Mutations in a minibinder against a DUF4440 domain-containing protein

The binder covers a patch of its target made of the end of a helix, the loop that follows it, and a neighbouring glycine-rich turn between two strands. The target is a DUF4440 domain-containing protein from Streptomycetaceae, and the binder is a helical miniprotein of 77 residues. Every structure and every effect on binding described here is computed rather than measured.

Target sequence: MAEAVAEPEGGNMTSADMDGVRGADADVVRELEERRFRAVVERDLDDFAGLAHPDLAYIHSSGTVDTLESFVAKCESGYFVYQRIDHLVDKVSVVGDTAVVIGHMRVNMTAGGIRRQLENRALGVWARGADGTWKLLAHQATAKR

Starting binder: MSKEELKAEIERFLEDHMPEVMKLHKNNKKQTVAFYSRLDEIGEEADAGKDPAEVLAMLKQAYEDFKEAVRKKAEAQ

Predicted structure:
Amino acid sequence: MAEAVAEPEGGNMTSADMDGVRGADADVVRELEERRFRAVVERDLDDFAGLAHPDLAYIHSSGTVDTLESFVAKCESGYFVYQRIDHLVDKVSVVGDTAVVIGHMRVNMTAGGIRRQLENRALGVWARGADGTWKLLAHQATAKR
Amino acid sequence: MSKEELKAEIERFLEDHMPEVMKLHKNNKKQTVAFYSRLDEIGEEADAGKDPAEVLAMLKQAYEDFKEAVRKKAEAQ
């Protein structure tokens, strides 16, 4: 049983309140998704790491999987240099403490001295912790045909 | 060796040495940053048309310089 009216104690959110909360959460996650890509391009790796869950799986379109530590190390060293990421969010779906972002990304980067231009479908999975903070739990890029 | 074969060898060289360089990064951050900065400079010269054989030689030298810098840091500690 849920009530939309403010209650002293024991009140539950209604279906309409849950829709509004999911919309606000979707807006927050959309901004965080844009921020994590901006942090990588600007090489603000402390900001990127602060947005990520410690168990992050970062899956590249090559199929290589980095952890948070190994991805940050590759960026920090200059092994990965992201010159440009054009990212477009298609959809944000919020289900409880999980948010899934589907989008497109066009990437200009250098990887290990090799220049790459990539066009990928992008997936971001965000998890909300007990403190209410959303953290990036997974990224996957899939090469577009 | 053809240009295509040299370009493939350049890519193989970079891929073969990446795991070791990244393994050393944690304790040699300045050295790895300098190494990949040098690789970016070499890449710009390659894009500008430098002979791939010279590019490969420059990459090999950059790697040896990196290894020497890591060795010198270890000796100074």

At the outset, the binder's first helix lays Met18, Met22 and His25 along the target stretch from Ala73 to Tyr79, and sets Glu11 and Leu14 against target Ile114. From its second helix, Lys29, Val33 and Tyr36 meet the same stretch, while Asp47 pairs with target Arg115. Each mutant is made from the current lead, meaning the best design so far, and is compared with it.

1. Which label fits L39K: beneficial, detrimental or neutral? Prediction: Strongly detrimental. Leu39, on the binder's second helix, grazes Gly112 in the target's turn. With lysine there, the binder cannot be placed reliably on the target. A glycine offers no side chain to pair with a charge, so the cost may come from shielding the lysine from water without giving it a partner.

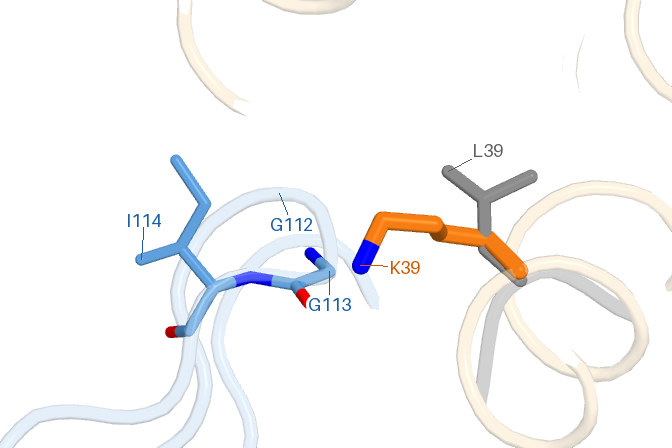
L39K overlaid on the earlier pose, with the old side chain in gray, the new one in orange, and target Gly112, Gly113 and Ile114 in blue. Dashes in these pictures mark polar contacts in a single prediction; only those that persist from model to model count as bonds in the text.

2. Does G43D compromise binding? Prediction: Yes, binding is compromised. Gly43, on the binder's second helix, has no lasting contact with the target, whereas aspartate just reaches target Gly113 and Arg115. No salt bridge forms with the arginine, so the carboxylate may crowd the turn for little return.

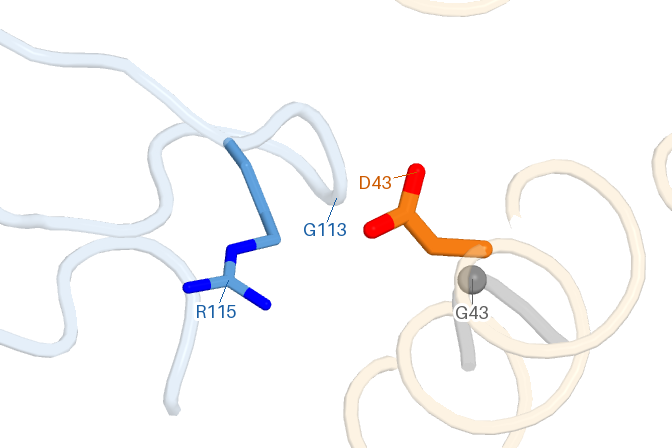
G43D beside target Gly113 and Arg115.

3. Is binding lower or higher after G43Y and E44D together? Prediction: Much lower. In the current lead, binder Gly43 makes no steady contact and its neighbour Glu44 brushes target Arg115. The mutant has no dependable bound arrangement. The tyrosine ring may be too bulky, or the shorter acid may fall short of the arginine, but the two effects cannot be separated.

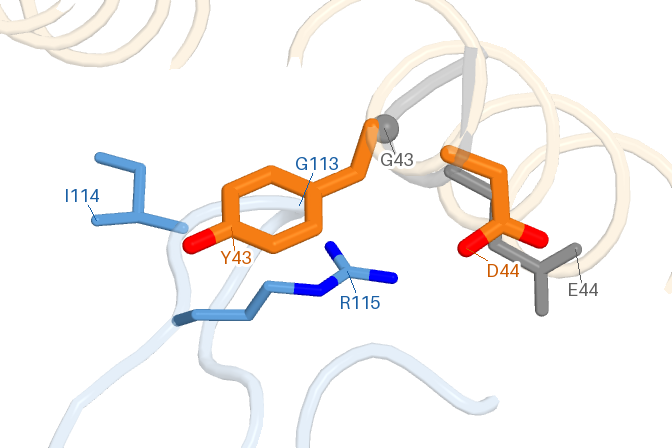
G43Y and E44D overlaid on the earlier pose, near target Gly113, Ile114 and Arg115.

4. How about L59F: good idea or bad idea for binding? Prediction: Good idea, as computed affinity rises sharply. Leu59, on the binder's third helix, does not consistently reach the target, but phenylalanine makes light contact with target Gly112 and Ile114. Elsewhere, binder Glu11 gains a salt bridge to target Arg116, Met18 meets target Lys74 and Tyr36 meets target Gly112, while Met22 leaves target Ser77. The larger ring may fill out the hydrophobic surface facing the turn and help the whole interface settle. This mutant becomes the current lead.

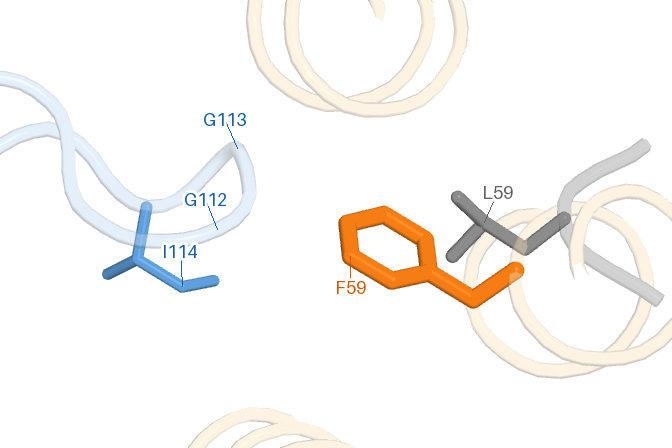
L59F beside target Gly112, Gly113 and Ile114.

5. Should M18F with D40E be considered a gain-of-binding mutant? Prediction: No, it loses binding. At binder position 18, phenylalanine lies against target Lys74 and Tyr79 just as methionine does, although binder Met22 loses contact with that lysine. On the second helix, Asp40 hydrogen-bonds to the backbone of target Gly113, whereas the longer glutamate only skims target Gln83, Thr110 and Gly113. Either mutation could be responsible.

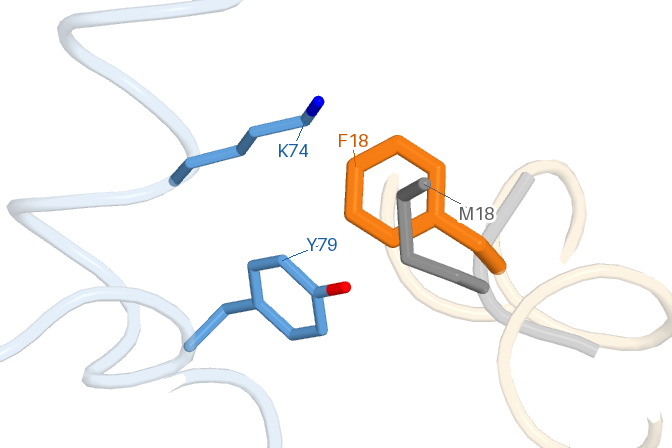
M18F beside target Lys74 and Tyr79.

6. True or false: with Y36W, the binder no longer binds as well as the current lead? Prediction: True, it binds far less well. Binder Tyr36 spans both parts of the site, resting on target Ser77, Gly78, Tyr79 and Gly112. Tryptophan keeps all of these and adds a hydrogen bond to target Ser77, so the contacts do not explain the loss.

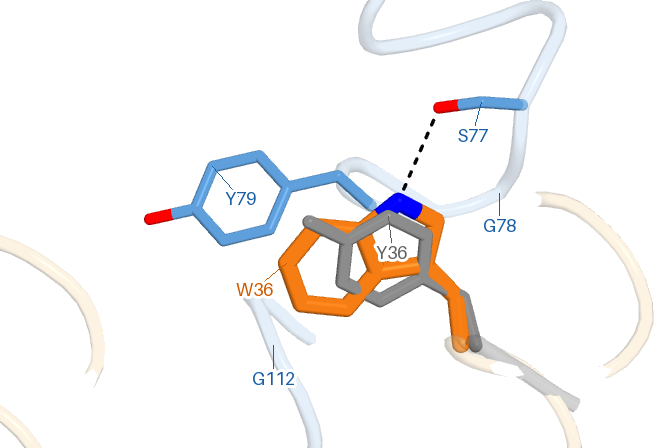
Y36W among target Ser77, Gly78, Tyr79 and Gly112.

7. Is H25S best labelled beneficial, detrimental or neutral? Prediction: Highly detrimental. Binder His25 sits against Ala73, Glu76 and Ser77 at the end of the target helix and hydrogen-bonds to the glutamate. The serine mutant finds no convincing position on the target. Serine can form hydrogen bonds too, but it probably lacks the reach and surface of the imidazole ring.

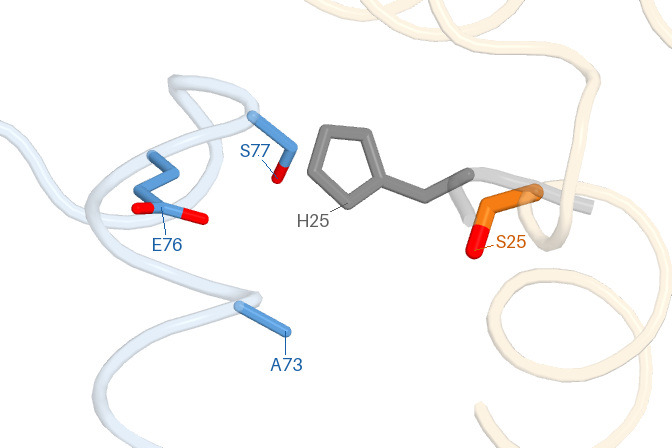
H25S facing target Ala73, Glu76 and Ser77.

8. Would L14F compromise binding? Prediction: Yes, severely. Leu14, on the binder's first helix, nestles against target Gly112 and Ile114. With phenylalanine, the placement of the binder becomes uncertain. Both side chains are hydrophobic, which suggests that size and shape matter here and that a rigid ring fits the space poorly.

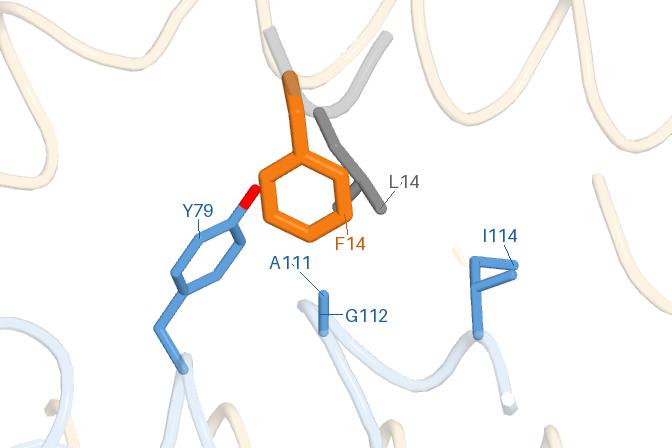
L14F overlaid on the earlier pose, near target Tyr79, Ala111, Gly112 and Ile114.

9. Does binding end up lower or higher after K29G? Prediction: Far lower. Lys29, early in the binder's second helix, lies along target Glu76 and forms a salt bridge with it. No trustworthy complex emerges with glycine. Removing the side chain removes the charge pair, and glycine's flexibility may also loosen the helix.

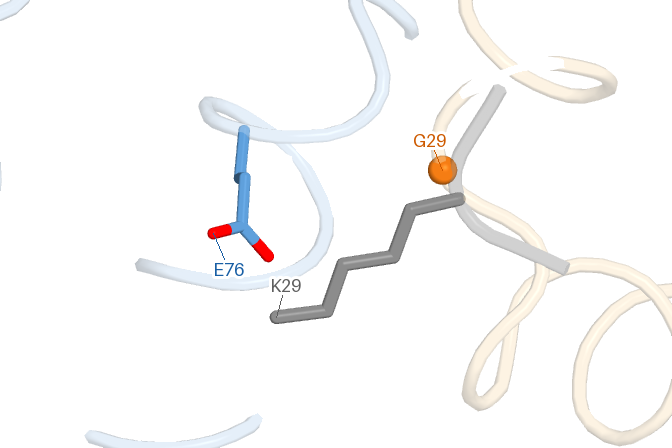
K29G overlaid on the earlier pose, opposite target Glu76.

10. And G43H, good idea or bad? Prediction: Bad idea, as modelled binding drops steeply. In the current lead, binder Gly43 lightly touches target Gly113, and histidine leaves the binding mode unresolved. Aspartate, tyrosine (alongside E44D) and histidine all fare worse at this position, suggesting that the helix passes too close to the turn to accommodate them.

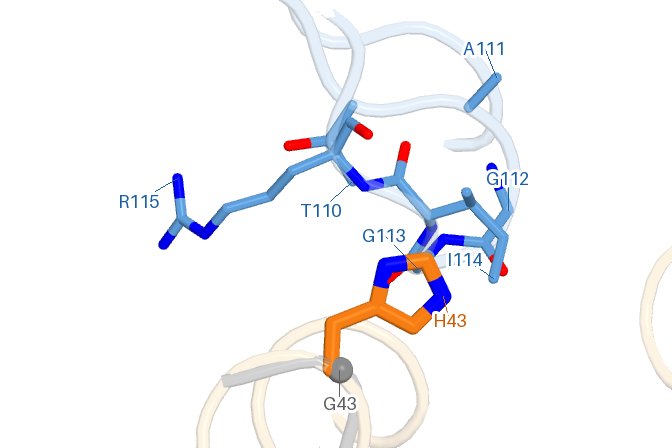
G43H overlaid on the earlier pose, beside the target segment from Thr110 to Arg115.

11. Does H25N count as a gain-of-binding mutant? Prediction: No, it loses a great deal of binding. Asparagine can mimic some of histidine's hydrogen bonding, yet this mutant has no well-defined position on the target. Together with the serine result, this implies that polarity alone is not enough at binder position 25, and that the ring's fit against target Ala73, Glu76 and Ser77 matters.

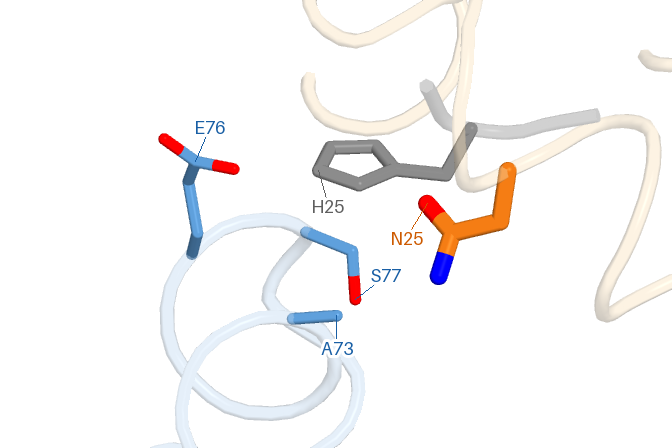
H25N overlaid on the earlier pose, facing target Ala73, Glu76 and Ser77.

12. True or false: T32K binds less well than the current lead? Prediction: True, by a wide margin. Thr32, on the binder's second helix, only grazes target Ser77, whereas lysine hydrogen-bonds to that residue's backbone. The binder also shifts, bringing its Val21 and His25 onto target Tyr79 and its Tyr36 onto target Gly113. Target Glu76 loses its hydrogen bond to His25 and its close fit with both His25 and Lys29 of the binder. The new contacts apparently cannot make up for that.

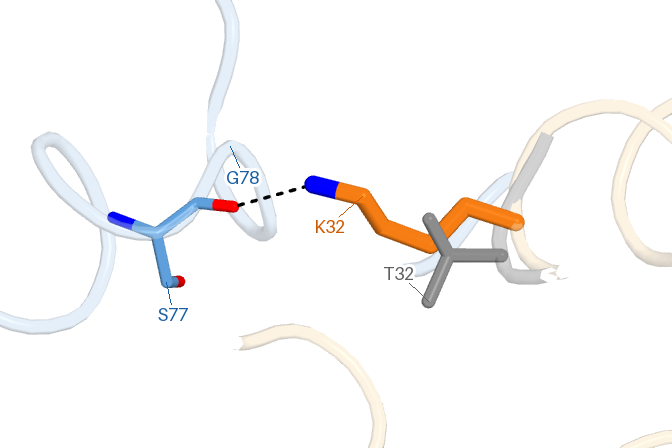
T32K near target Ser77 and Gly78, with the old binder overlaid on the new pose.

13. Which label suits L14E combined with V33T: beneficial, detrimental or neutral? Prediction: Very detrimental. Binder Leu14 rests on target Gly112 and Ile114, and binder Val33 on target Ser77. Both become more polar, and no reliable complex results. A charge beside the target's isoleucine is a plausible cause, but the threonine may contribute as well.

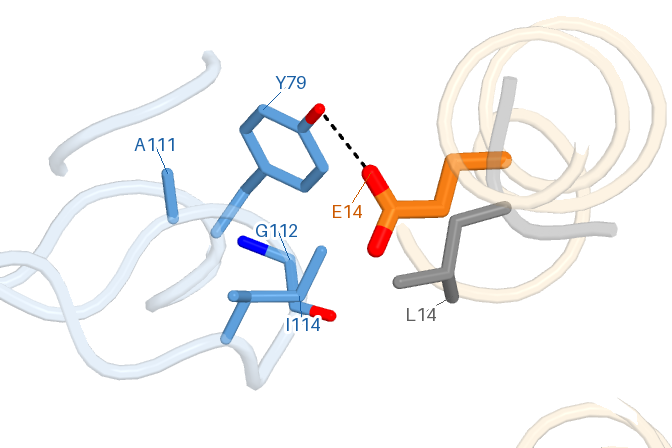
L14E near target Tyr79, Ala111, Gly112 and Ile114.

14. Do D40G and D47T together compromise binding? Prediction: They don't; they strengthen it. Binder position 40 trades its hydrogen bond to the backbone of target Gly113 for a glancing contact. Further along the second helix, the salt bridge from Asp47 to target Arg115 gives way to threonine lying against that arginine. Smaller or uncharged residues may sit more comfortably along the turn, though neither mutation is tested alone. Both are carried into the current lead.

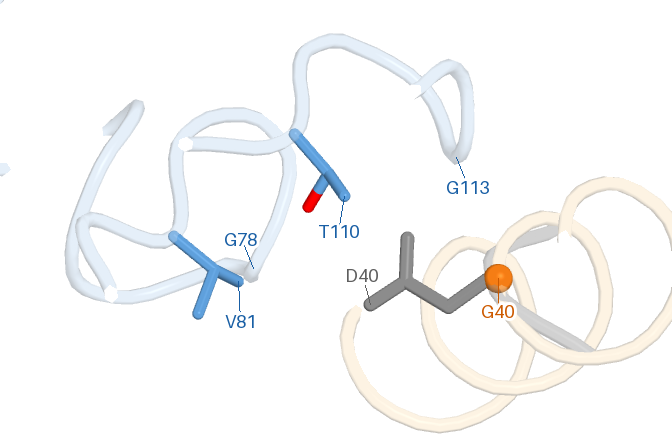
D40G near target Gly78, Val81, Thr110 and Gly113.

15. Is binding lower or higher after A46L? Prediction: Higher. Ala46, on the binder's second helix, has no persistent target contact, while leucine just reaches target Ile114. The contact is light, but it may extend the hydrophobic rim around the isoleucine. A46L joins the current lead.

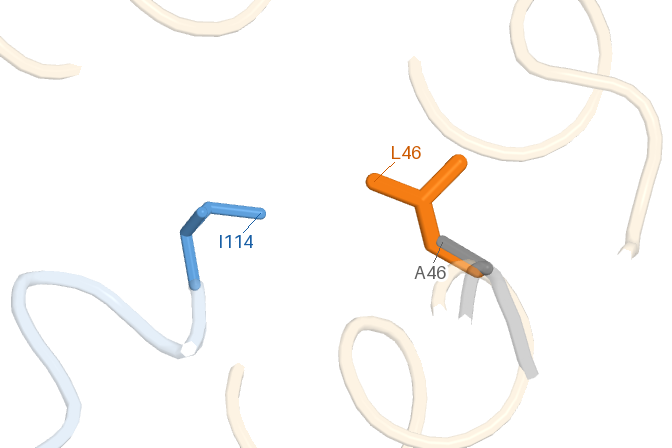
A46L beside target Ile114.

16. What about E11M: good idea or bad idea? Prediction: Neither, really, as expected binding holds about steady. Glu11, on the binder's first helix, forms a salt bridge with target Arg116, whereas methionine leans on target Ile114 instead. The hydrophobic contact seems roughly to offset the lost charge pair. The current lead keeps Glu11.

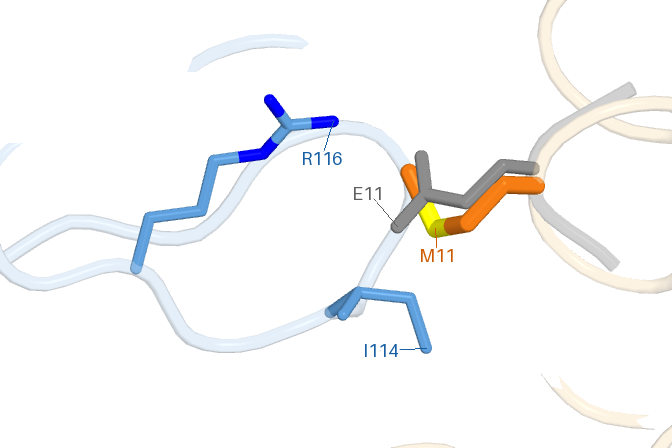
E11M beside target Ile114 and Arg116.

The best design overall carries D40G, A46L, D47T and L59F. It is predicted to bind far better than the starting binder, and its interface is modelled with confidence.

Final binder: MSKEELKAEIERFLEDHMPEVMKLHKNNKKQTVAFYSRLGEIGEELTAGKDPAEVLAMFKQAYEDFKEAVRKKAEAQ

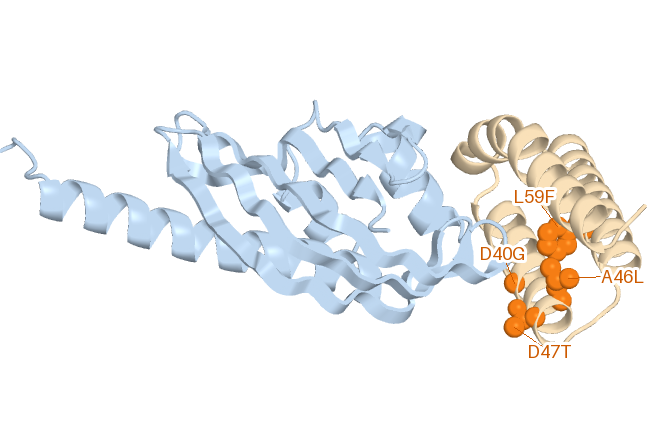
The whole final complex, with the target in pale blue, the binder in pale orange, and the side chains that differ from the start as orange spheres.

What does this target want from a binder? Around target Gly112 and Ile114, the predictions favor a well-fitted hydrophobic surface, supplied by binder Ile10, Leu14, Leu39 and Phe59, with Leu46 at its edge. Larger nonpolar side chains help at positions 46 and 59, while leucine remains preferred at 14 and 39. Where the second helix passes the target's turn, they favor glycine at 43, and Gly40 together with Thr47. Binder Glu44 and Glu11 pair with target Arg115 and Arg116 respectively, although methionine serves about as well at 11.

At the target helix, the predictions favor keeping binder His25 and Lys29 on target Glu76, one as a hydrogen-bonding ring and the other as a positive charge. Binder Met18, Met22 and Val33 provide nonpolar cover nearby, and Tyr36 links the two parts of the site.

The changes to avoid in the binder, according to these predictions, are bulkier rings at 14 or 36, lysine at 32 or 39, added bulk at 43, and shorter side chains at 25 or 29. An extra hydrogen bond is a poor guide by itself, since both Y36W and T32K make one to target Ser77 and still lose heavily in predicted binding.